Mutations in an antibody Fv against a DUF1858 domain-containing protein

The target is a DUF1858 domain-containing protein: MKLIKKEDKIGKVLKKFPQTAEIFNEFGLYCVGCMASEYETIEEGAKAHGKKDVEIEELVKKLNLKL

The starting antibody Fv, numbered sequentially along each chain, is: VH: QVQLVQSGAEVKKPGSSVKVSCKASGYTFTNYVTEWVRQAPGQGLEWMGIIITIRGKTDYNQRFKGRVTITADESTSTAYMELSSLRSEDTAVYYCARPPEGIIGGLALWGQGTLVTVSS VL: DIVMTQTPLSLSVTPGQPASISCRSSQSVVDEDGFTYLHWYLQKPGQSPQLLIYEGSNRVSGVPDRFSGSGSGTDFTLKISRVEAEDVGVYYCMQALEIRVTFGQGTKLEIK

In silico complex, binder last:
Amino acid sequence: MKLIKKEDKIGKVLKKFPQTAEIFNEFGLYCVGCMASEYETIEEGAKAHGKKDVEIEELVKKLNLKL
Amino acid sequence: QVQLVQSGAEVKKPGSSVKVSCKASGYTFTNYVTEWVRQAPGQGLEWMGIIITIRGKTDYNQRFKGRVTITADESTSTAYMELSSLRSEDTAVYYCARPPEGIIGGLALWGQGTLVTVSS
Amino acid sequence: DIVMTQTPLSLSVTPGQPASISCRSSQSVVDEDGFTYLHWYLQKPGQSPQLLIYEGSNRVSGVPDRFSGSGSGTDFTLKISRVEAEDVGVYYCMQALEIRVTFGQGTKLEIK
Repeated sequence: MKLIKKEDKIGKVLKKFPQTAEIFNEFGLYCVGCMASEYETIEEGAKAHGKKDVEIEELVKKLNLKL
Repeated sequence: QVQLVQSGAEVKKPGSSVKVSCKASGYTFTNYVTEWVRQAPGQGLEWMGIIITIRGKTDYNQRFKGRVTITADESTSTAYMELSSLRSEDTAVYYCARPPEGIIGGLALWGQGTLVTVSS
Repeated sequence: DIVMTQTPLSLSVTPGQPASISCRSSQSVVDEDGFTYLHWYLQKPGQSPQLLIYEGSNRVSGVPDRFSGSGSGTDFTLKISRVEAEDVGVYYCMQALEIRVTFGQGTKLEIK
């Protein structure tokens, strides 16, 4: 199974691994009907919501644990 | 009814600018991107740029070398495309379009087009 | 930029006969995870373009099943099993692998 990286697009991760929606929602990054996720990486979206680097690392860990 | 309605046709002189509007209705404007495509008479489709509305983030076709500016006004659900330093080669129909949810670049909804004629 | 090349550029078809349009990209428009970023449009005379096929092979709702898309990697085909008068127009392929999308030159379909 391919590891999820902070450089991956949020929308692609959700399309490939729908179970990750729970983790994105936990971090306040899940936007129902929002097209920004199709064009933003996990890192970009997290930073747009005020997340620090350490929080982004935790997000990526949790995403991969959900696989 | 979901639609994109563009401003009317314009006749411009070389060296001037044009700003075309694209008003969205029937959907939450900030939830979608808006893209701009033009078509010169008898020619194919040429992508101009995109705005990711909720972020205000844009990306442009480098062929225009900074002559194109795309903006959005959330309060009126309207996207704008401004093309500066107009040349006769910029004579075209200009379209706004947006994809459906979950399909990158699959432009399903199109405006009616705006003819811009550049002549002296 | 990813160059999209369509063949033929013009196609004249007897009603009821099949038609086939080829689209080739300068590099793969299928990513490492198998997602296909190739779309087909029809622009009927005097109209805005309309999306027909998305992601290589998926018909948009309301598009007749005589239209089908196939292919992978750099080579894609749009087929019309039995051409009808309403199918007249210019067909475009487009890649969206990159944010800066590019279109093929178009294929004009006419009835003879």

All structures and binding effects here are computed rather than measured, and may be mistaken.

1. Q: Heavy-chain Ile50 rests against target Tyr39, and heavy-chain Pro99 against target Met35. Do Ile50Leu and Pro99Trp together strengthen the binder's hold? A: No, predicted binding gets weaker. The variant cannot be placed reliably on the target. Tryptophan may be too bulky beside Met35, but either mutation could be responsible.

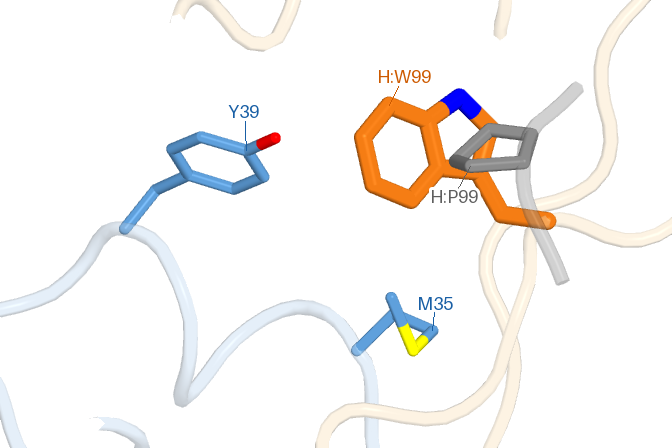
Heavy-chain Pro99Trp beside target Met35 and Tyr39, with the old side chain gray, the new one orange and target residues blue. In every panel, a dashed line is a polar contact in that particular model; a bond that most other predictions lack is treated as absent in the text.

2. Q: Heavy-chain Asn31 touches target Gly33 and shares a backbone hydrogen bond with Met35, while light-chain Glu32 forms a salt bridge with target Lys2. Is the Asn31Gly and Glu32Asp version a better binder than the parent sequence? A: No, it is predicted to be poorer. Its contacts are uncertain, though glycine may loosen the loop and the shorter aspartate may struggle to reach Lys2.

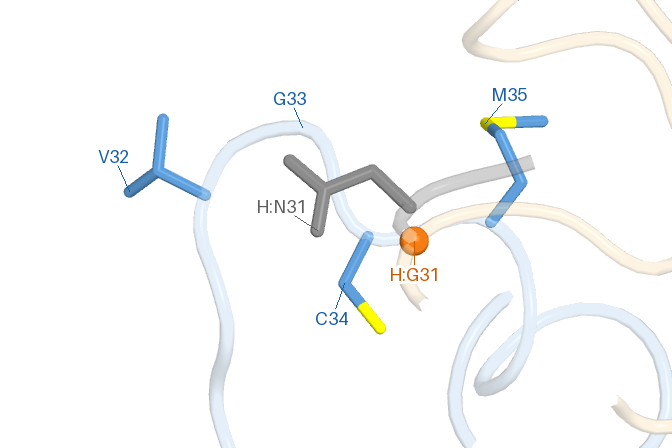
Heavy-chain Asn31Gly with target Val32, Gly33, Cys34 and Met35.

3. Q: Heavy-chain Pro100 and Ile103 only graze target Met35. What happens to affinity with Pro100Glu and Ile103Leu? A: Predicted affinity holds about steady, and the parent sequence stays. Glu100 still grazes Met35 and Leu103 makes no lasting contact, so there is probably little direct binding to gain or lose.

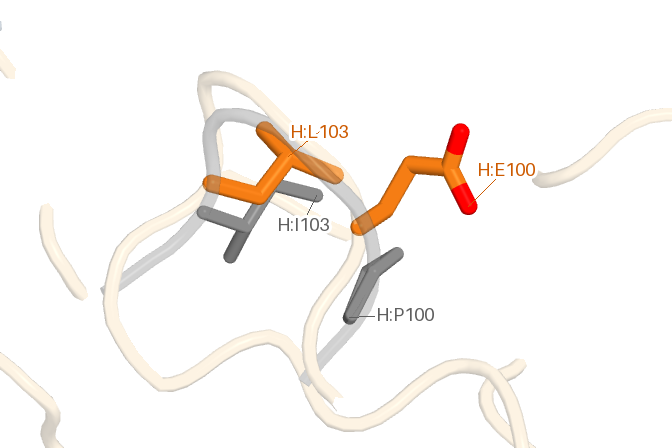
Heavy-chain Pro100Glu and Ile103Leu, with no target residue near enough to draw.

4. Q: Heavy-chain Glu101 touches target Gly33 and hydrogen-bonds to its backbone, while light-chain Asp33 forms salt bridges with target Lys2, Lys12 and Lys16. With Glu101Leu and Asp33Tyr, does the binder become less sticky? A: No, it is modelled as stickier, and both mutations carry forward. Leu101 lies against target Gly33, Cys34 and Met35. Tyr33 hydrogen-bonds to target Asp8 and contacts Lys12, Val13 and Lys16. Broader nonpolar contact may outweigh the lost salt bridges, since lysine offers a ring a long hydrocarbon stem to rest on.

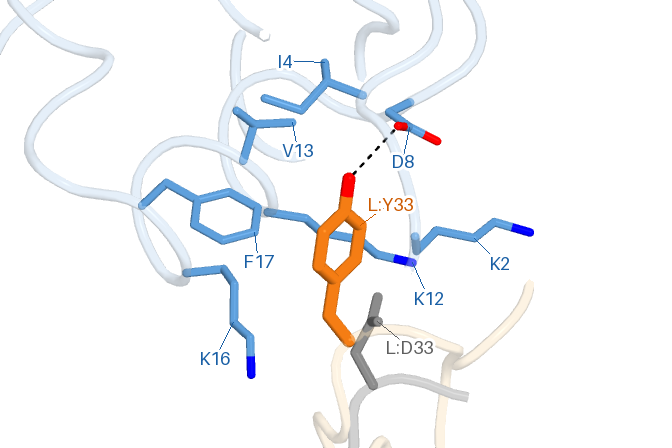
Light-chain Asp33Tyr among target residues including Asp8, Lys12, Val13 and Lys16.

5. Q: Heavy-chain Pro100 brushes target Met35, and heavy-chain Gly102 brushes target Lys15 and Glu38. Is the Pro100Arg and Gly102Arg variant stronger or weaker than the parent sequence? A: Far weaker, by prediction. No dependable binding arrangement emerges. Two long, positive side chains may crowd the loop or be repelled by Lys15.

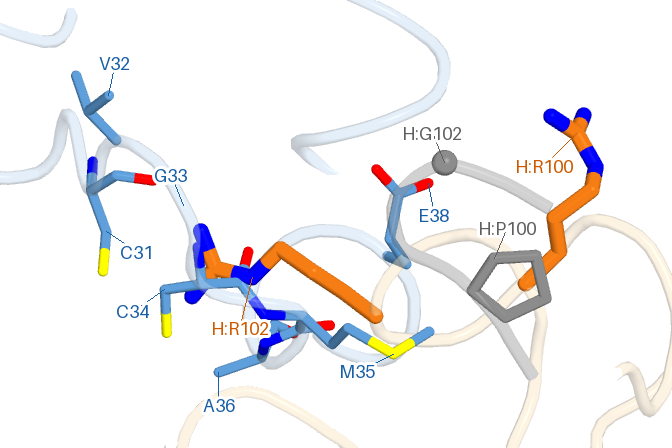
Heavy-chain Pro100Arg and Gly102Arg laid onto the earlier design's pose, near target residues including Met35 and Glu38.

6. Q: Heavy-chain Gly105 scarcely reaches target Tyr39. Does Gly105Ile tighten the binder's grip? A: No, computed binding weakens. The new contacts cannot be established, but the loop may need glycine's flexibility or lack room for a branched side chain.

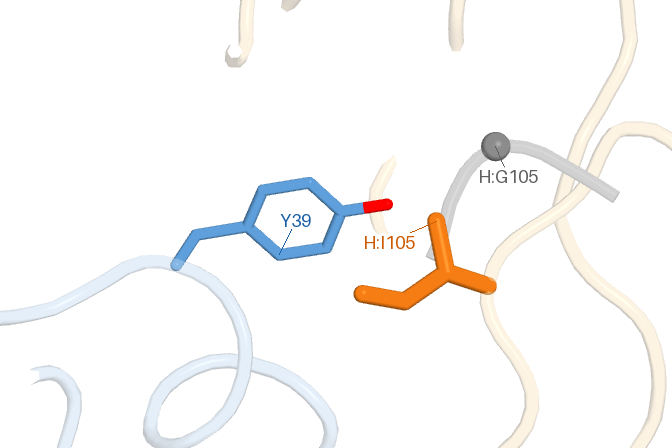
Heavy-chain Gly105Ile laid onto the earlier design's pose, beside target Tyr39.

7. Q: Heavy-chain Leu101 covers target Gly33, Cys34 and Met35. Does Leu101Ser make a better binder than the parent sequence? A: No, it is expected to be a poorer one. Ser101 has no stable contact, and the hydrogen bonds from heavy-chain Asn31 to target Gly33 and from light-chain Tyr37 to target Lys12 disappear. Serine seems too small and polar for this patch, where leucine may also steady the wider interface.

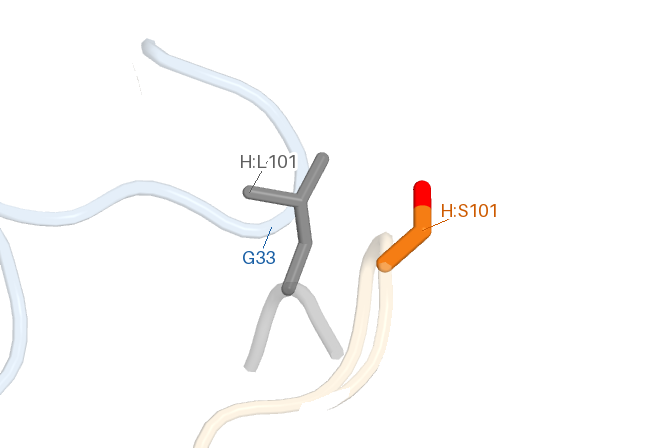
Heavy-chain Leu101Ser near target Gly33, with the old binder laid onto the new pose.

8. Q: Heavy-chain Ile104 contacts target Glu38 and Tyr39, while light-chain Ile99 currently has no steady partner. How does affinity respond to Ile104Met and Ile99Thr? A: Predicted affinity rises, and this becomes the parent sequence. Both new residues meet Tyr39, and light-chain Glu98 gains a salt bridge with target Lys9, although some light-chain contact with target Lys12 is lost. Flexible methionine and smaller threonine may together fit better around Tyr39.

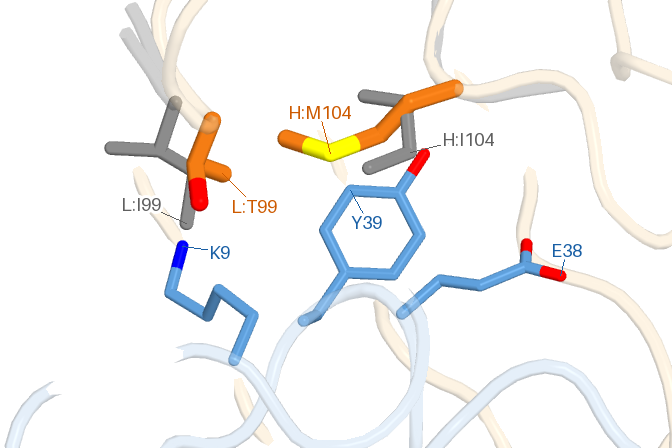
Heavy-chain Ile104Met and light-chain Ile99Thr with target Lys9, Glu38 and Tyr39.

9. Q: Heavy-chain Leu101 sits on target Gly33, Cys34 and Met35, while light-chain Tyr33 engages target Asp8, Lys12, Lys16 and Phe17. Do Leu101Asn and Tyr33Asp make the binder less sticky? A: Yes, far less sticky in the prediction. There is no trustworthy bound structure, but the likely cost is lost nonpolar packing at both patches.

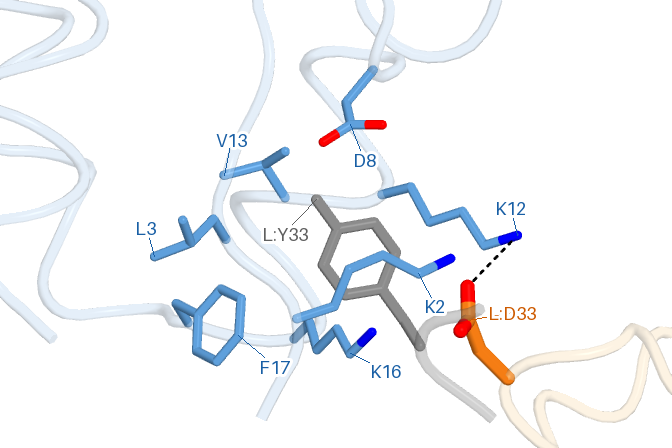
Light-chain Tyr33Asp with target residues including Asp8, Lys12, Lys16 and Phe17.

10. Q: Heavy-chain Pro100 makes only glancing contact with target Met35. Is the Pro100Thr variant a stronger or weaker binder? A: It is predicted to be stronger, and the mutation is kept. Thr100 also hardly meets Met35, and heavy-chain Leu101 loses contact with target Cys34, so the contacts do not explain the gain. Removing proline's backbone constraint may help the loop settle.

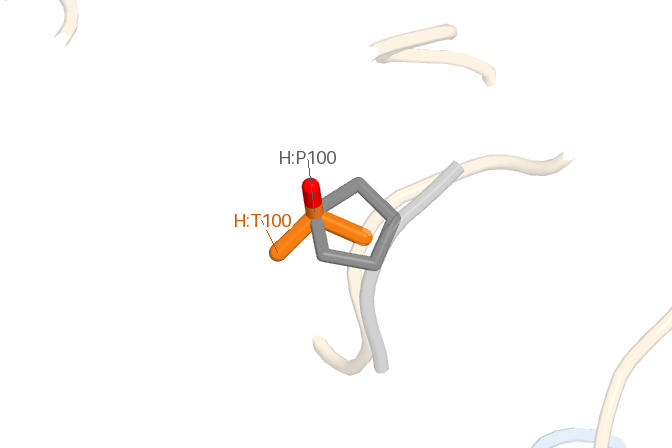
Heavy-chain Pro100Thr, with no target residue close enough to show.

11. Q: Light-chain Tyr33 hydrogen-bonds to target Asp8 and lies against Lys2, Lys12, Lys16 and Phe17. Does Tyr33Asp alone strengthen binding? A: No, modelled binding gets weaker. Asp33 forms salt bridges with Lys2 and Lys16 but gives up Asp8, Lys12 and Phe17. This single mutation suggests that the ring and hydroxyl suit this lysine-rich patch better than a negative charge does.

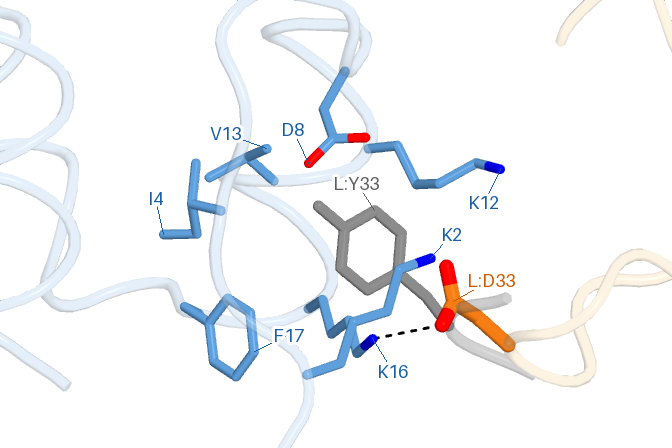
Light-chain Tyr33Asp near target residues including Lys2, Asp8, Lys16 and Phe17.

12. Q: Heavy-chain Asn31 meets target Gly33 and the Met35 backbone, and light-chain Tyr33 has the contacts just described. Is the Asn31Gly and Tyr33Asp version better than the parent sequence? A: No, it is predicted to bind far more poorly. Gly31 keeps the backbone hydrogen bond but loses Gly33, Asp33 pairs with target Lys12 and Lys16, and heavy-chain Met104 leaves target Tyr39. The drop exceeds that of Tyr33Asp alone, suggesting that asparagine adds useful contact or loop stability.

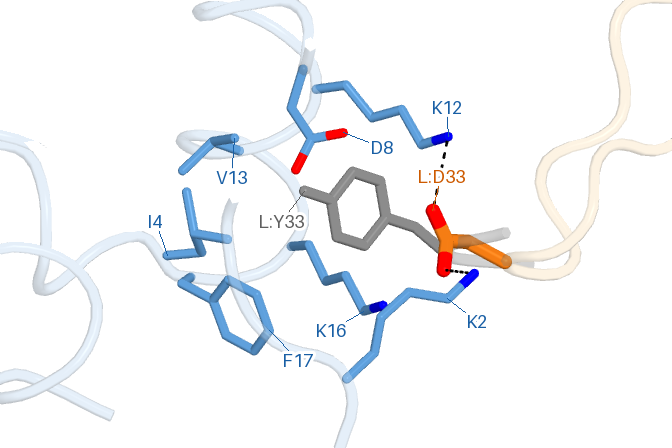
Light-chain Tyr33Asp beside target residues including Asp8, Lys12 and Lys16.

13. Q: Heavy-chain Ile52 presses against target Ala36 and Tyr39, and light-chain Asp31 forms a salt bridge with target Lys12. What happens to affinity with Ile52Thr and Asp31Asn? A: Computed affinity falls sharply. The variant's placement is unresolved. Shrinking a hydrophobic contact and neutralizing a paired charge could both contribute.

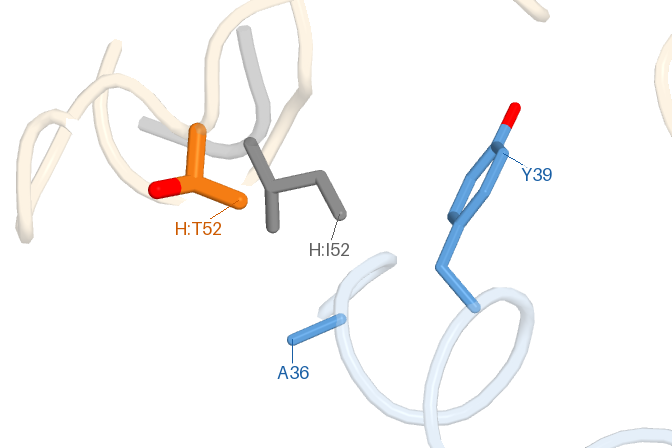
Heavy-chain Ile52Thr laid onto the earlier design's pose, beside target Ala36 and Tyr39.

14. Q: Heavy-chain Thr53 has no steady target contact, while light-chain Glu32 touches target Lys2 and sits near the like charge of target Asp8. With Thr53Val and Glu32Asp, is the binder less sticky? A: No, it is predicted to be stickier, and both mutations are kept. Val53 still makes no steady contact, and Asp32 loses Lys2 while staying near Asp8. Any benefit seems indirect: light-chain Asp31 and Phe35 gain packing against target Lys12, as does light-chain Tyr33 against Asp8. Glu32Asp also appears in the weaker variant 2, and neither mutation can be credited alone.

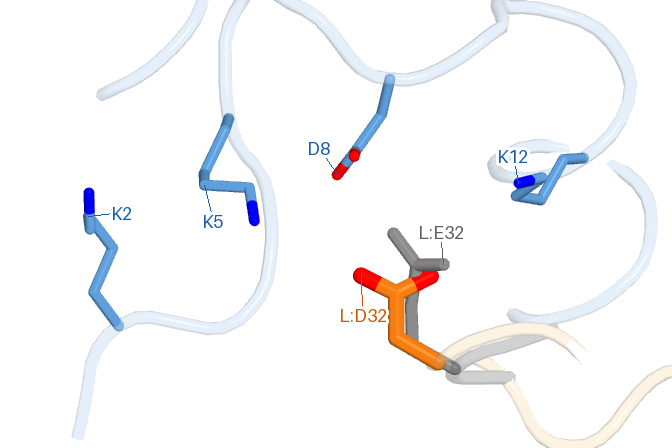
Light-chain Glu32Asp with target Lys2, Lys5, Asp8 and Lys12.

15. Q: Heavy-chain Met104 touches target Tyr39, and light-chain Tyr33 contacts target Asp8, Lys12, Val13, Lys16 and Phe17. Is the Met104Pro and Tyr33Asp variant stronger or weaker? A: Its predicted binding is far weaker. Pro104 still meets Tyr39, but Asp33 holds only Lys12 and Lys16, and heavy-chain Gly102 loses its backbone hydrogen bond to target Lys15. Proline may distort the loop, compounding the loss of tyrosine.

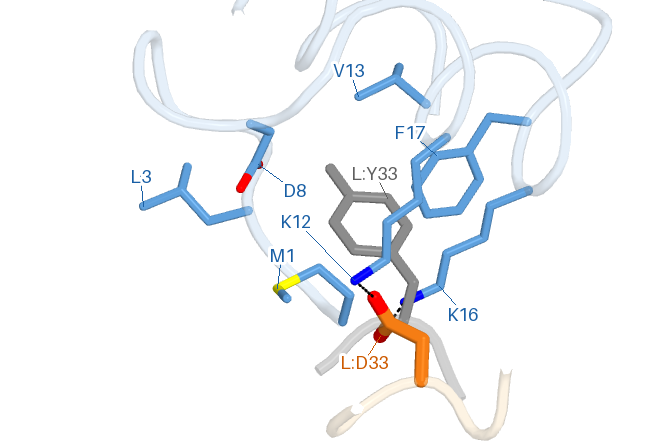
Light-chain Tyr33Asp among target residues including Lys12, Val13, Lys16 and Phe17.

16. Q: Heavy-chain Lys57 only just reaches target Glu44, and heavy-chain Met104 rests on target Tyr39. Do Lys57Arg and Met104Trp strengthen the hold? A: No, binding is expected to weaken. Arg57 gains a salt bridge with Glu44 and a hydrogen bond to the Tyr39 backbone, while Trp104 trades Tyr39 for target Gly11, Lys12, Lys15 and Glu38. Heavy-chain Gly102 again loses its bond to Lys15, so the bulky ring may displace the loop at a cost the added contacts cannot repay.

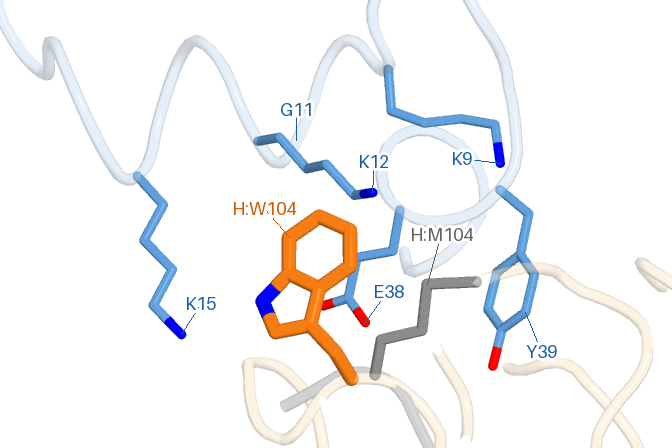
Heavy-chain Met104Trp with target residues including Gly11, Lys12, Lys15, Glu38 and Tyr39.

17. Q: Light-chain Tyr33 spans target Asp8, Lys12, Val13, Lys16 and Phe17, and light-chain Thr99 touches target Tyr39. Do Tyr33Asp and Thr99Gly give a better binder than the parent sequence? A: No, the prediction is for a far poorer one. Asp33 makes only salt bridges, with Lys12 and Lys16. Gly99 hardly reaches Tyr39, which heavy-chain Met104 also releases, so packing probably suffers at both patches.

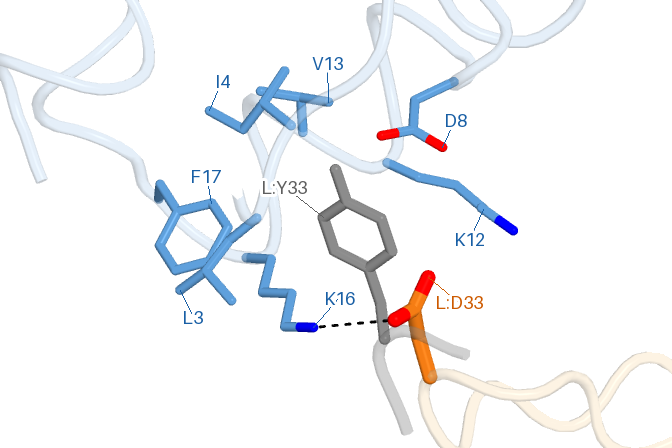
Light-chain Tyr33Asp near target residues including Asp8, Lys12, Val13 and Lys16.

The best design overall is variant 14: VH: QVQLVQSGAEVKKPGSSVKVSCKASGYTFTNYVTEWVRQAPGQGLEWMGIIIVIRGKTDYNQRFKGRVTITADESTSTAYMELSSLRSEDTAVYYCARPTLGIMGGLALWGQGTLVTVSS VL: DIVMTQTPLSLSVTPGQPASISCRSSQSVVDDYGFTYLHWYLQKPGQSPQLLIYEGSNRVSGVPDRFSGSGSGTDFTLKISRVEAEDVGVYYCMQALETRVTFGQGTKLEIK

It carries heavy-chain Thr53Val, Pro100Thr, Glu101Leu and Ile104Met, with light-chain Glu32Asp, Asp33Tyr and Ile99Thr. It is predicted to bind far better than the starting design, with moderate confidence in the modelled interface.

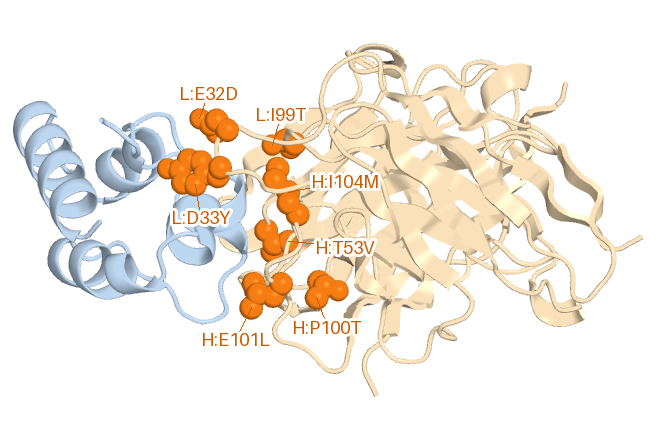
The whole final complex, with the target pale blue, the binder pale orange and side chains that differ from the start as orange spheres.

Against this target, the predictions favor tyrosine at light-chain 33, lying along target Lys12 and Lys16 and hydrogen-bonding to Asp8, and nonpolar leucine at heavy-chain 101, over target Gly33 and Met35. They also favor threonine over proline at heavy-chain 100. Target Tyr39 is surrounded by moderately sized side chains: heavy-chain Val33, Ile50, Ile52 and Met104, and light-chain Thr99.

Salt bridges accompany this packing, although none is tested alone. Light-chain Asp31, Glu55 and Glu98 pair with target Lys12, Lys15 and Lys9 respectively, and heavy-chain Arg55 with target Glu40.

The predictions argue against aspartate at light-chain 33, small polar residues at heavy-chain 101 and a bulky replacement for heavy-chain Gly105. Paired mutations suggest, less directly, keeping heavy-chain Asn31, Pro99 and Gly102, and avoiding proline or tryptophan at heavy-chain 104 and glycine at light-chain 99.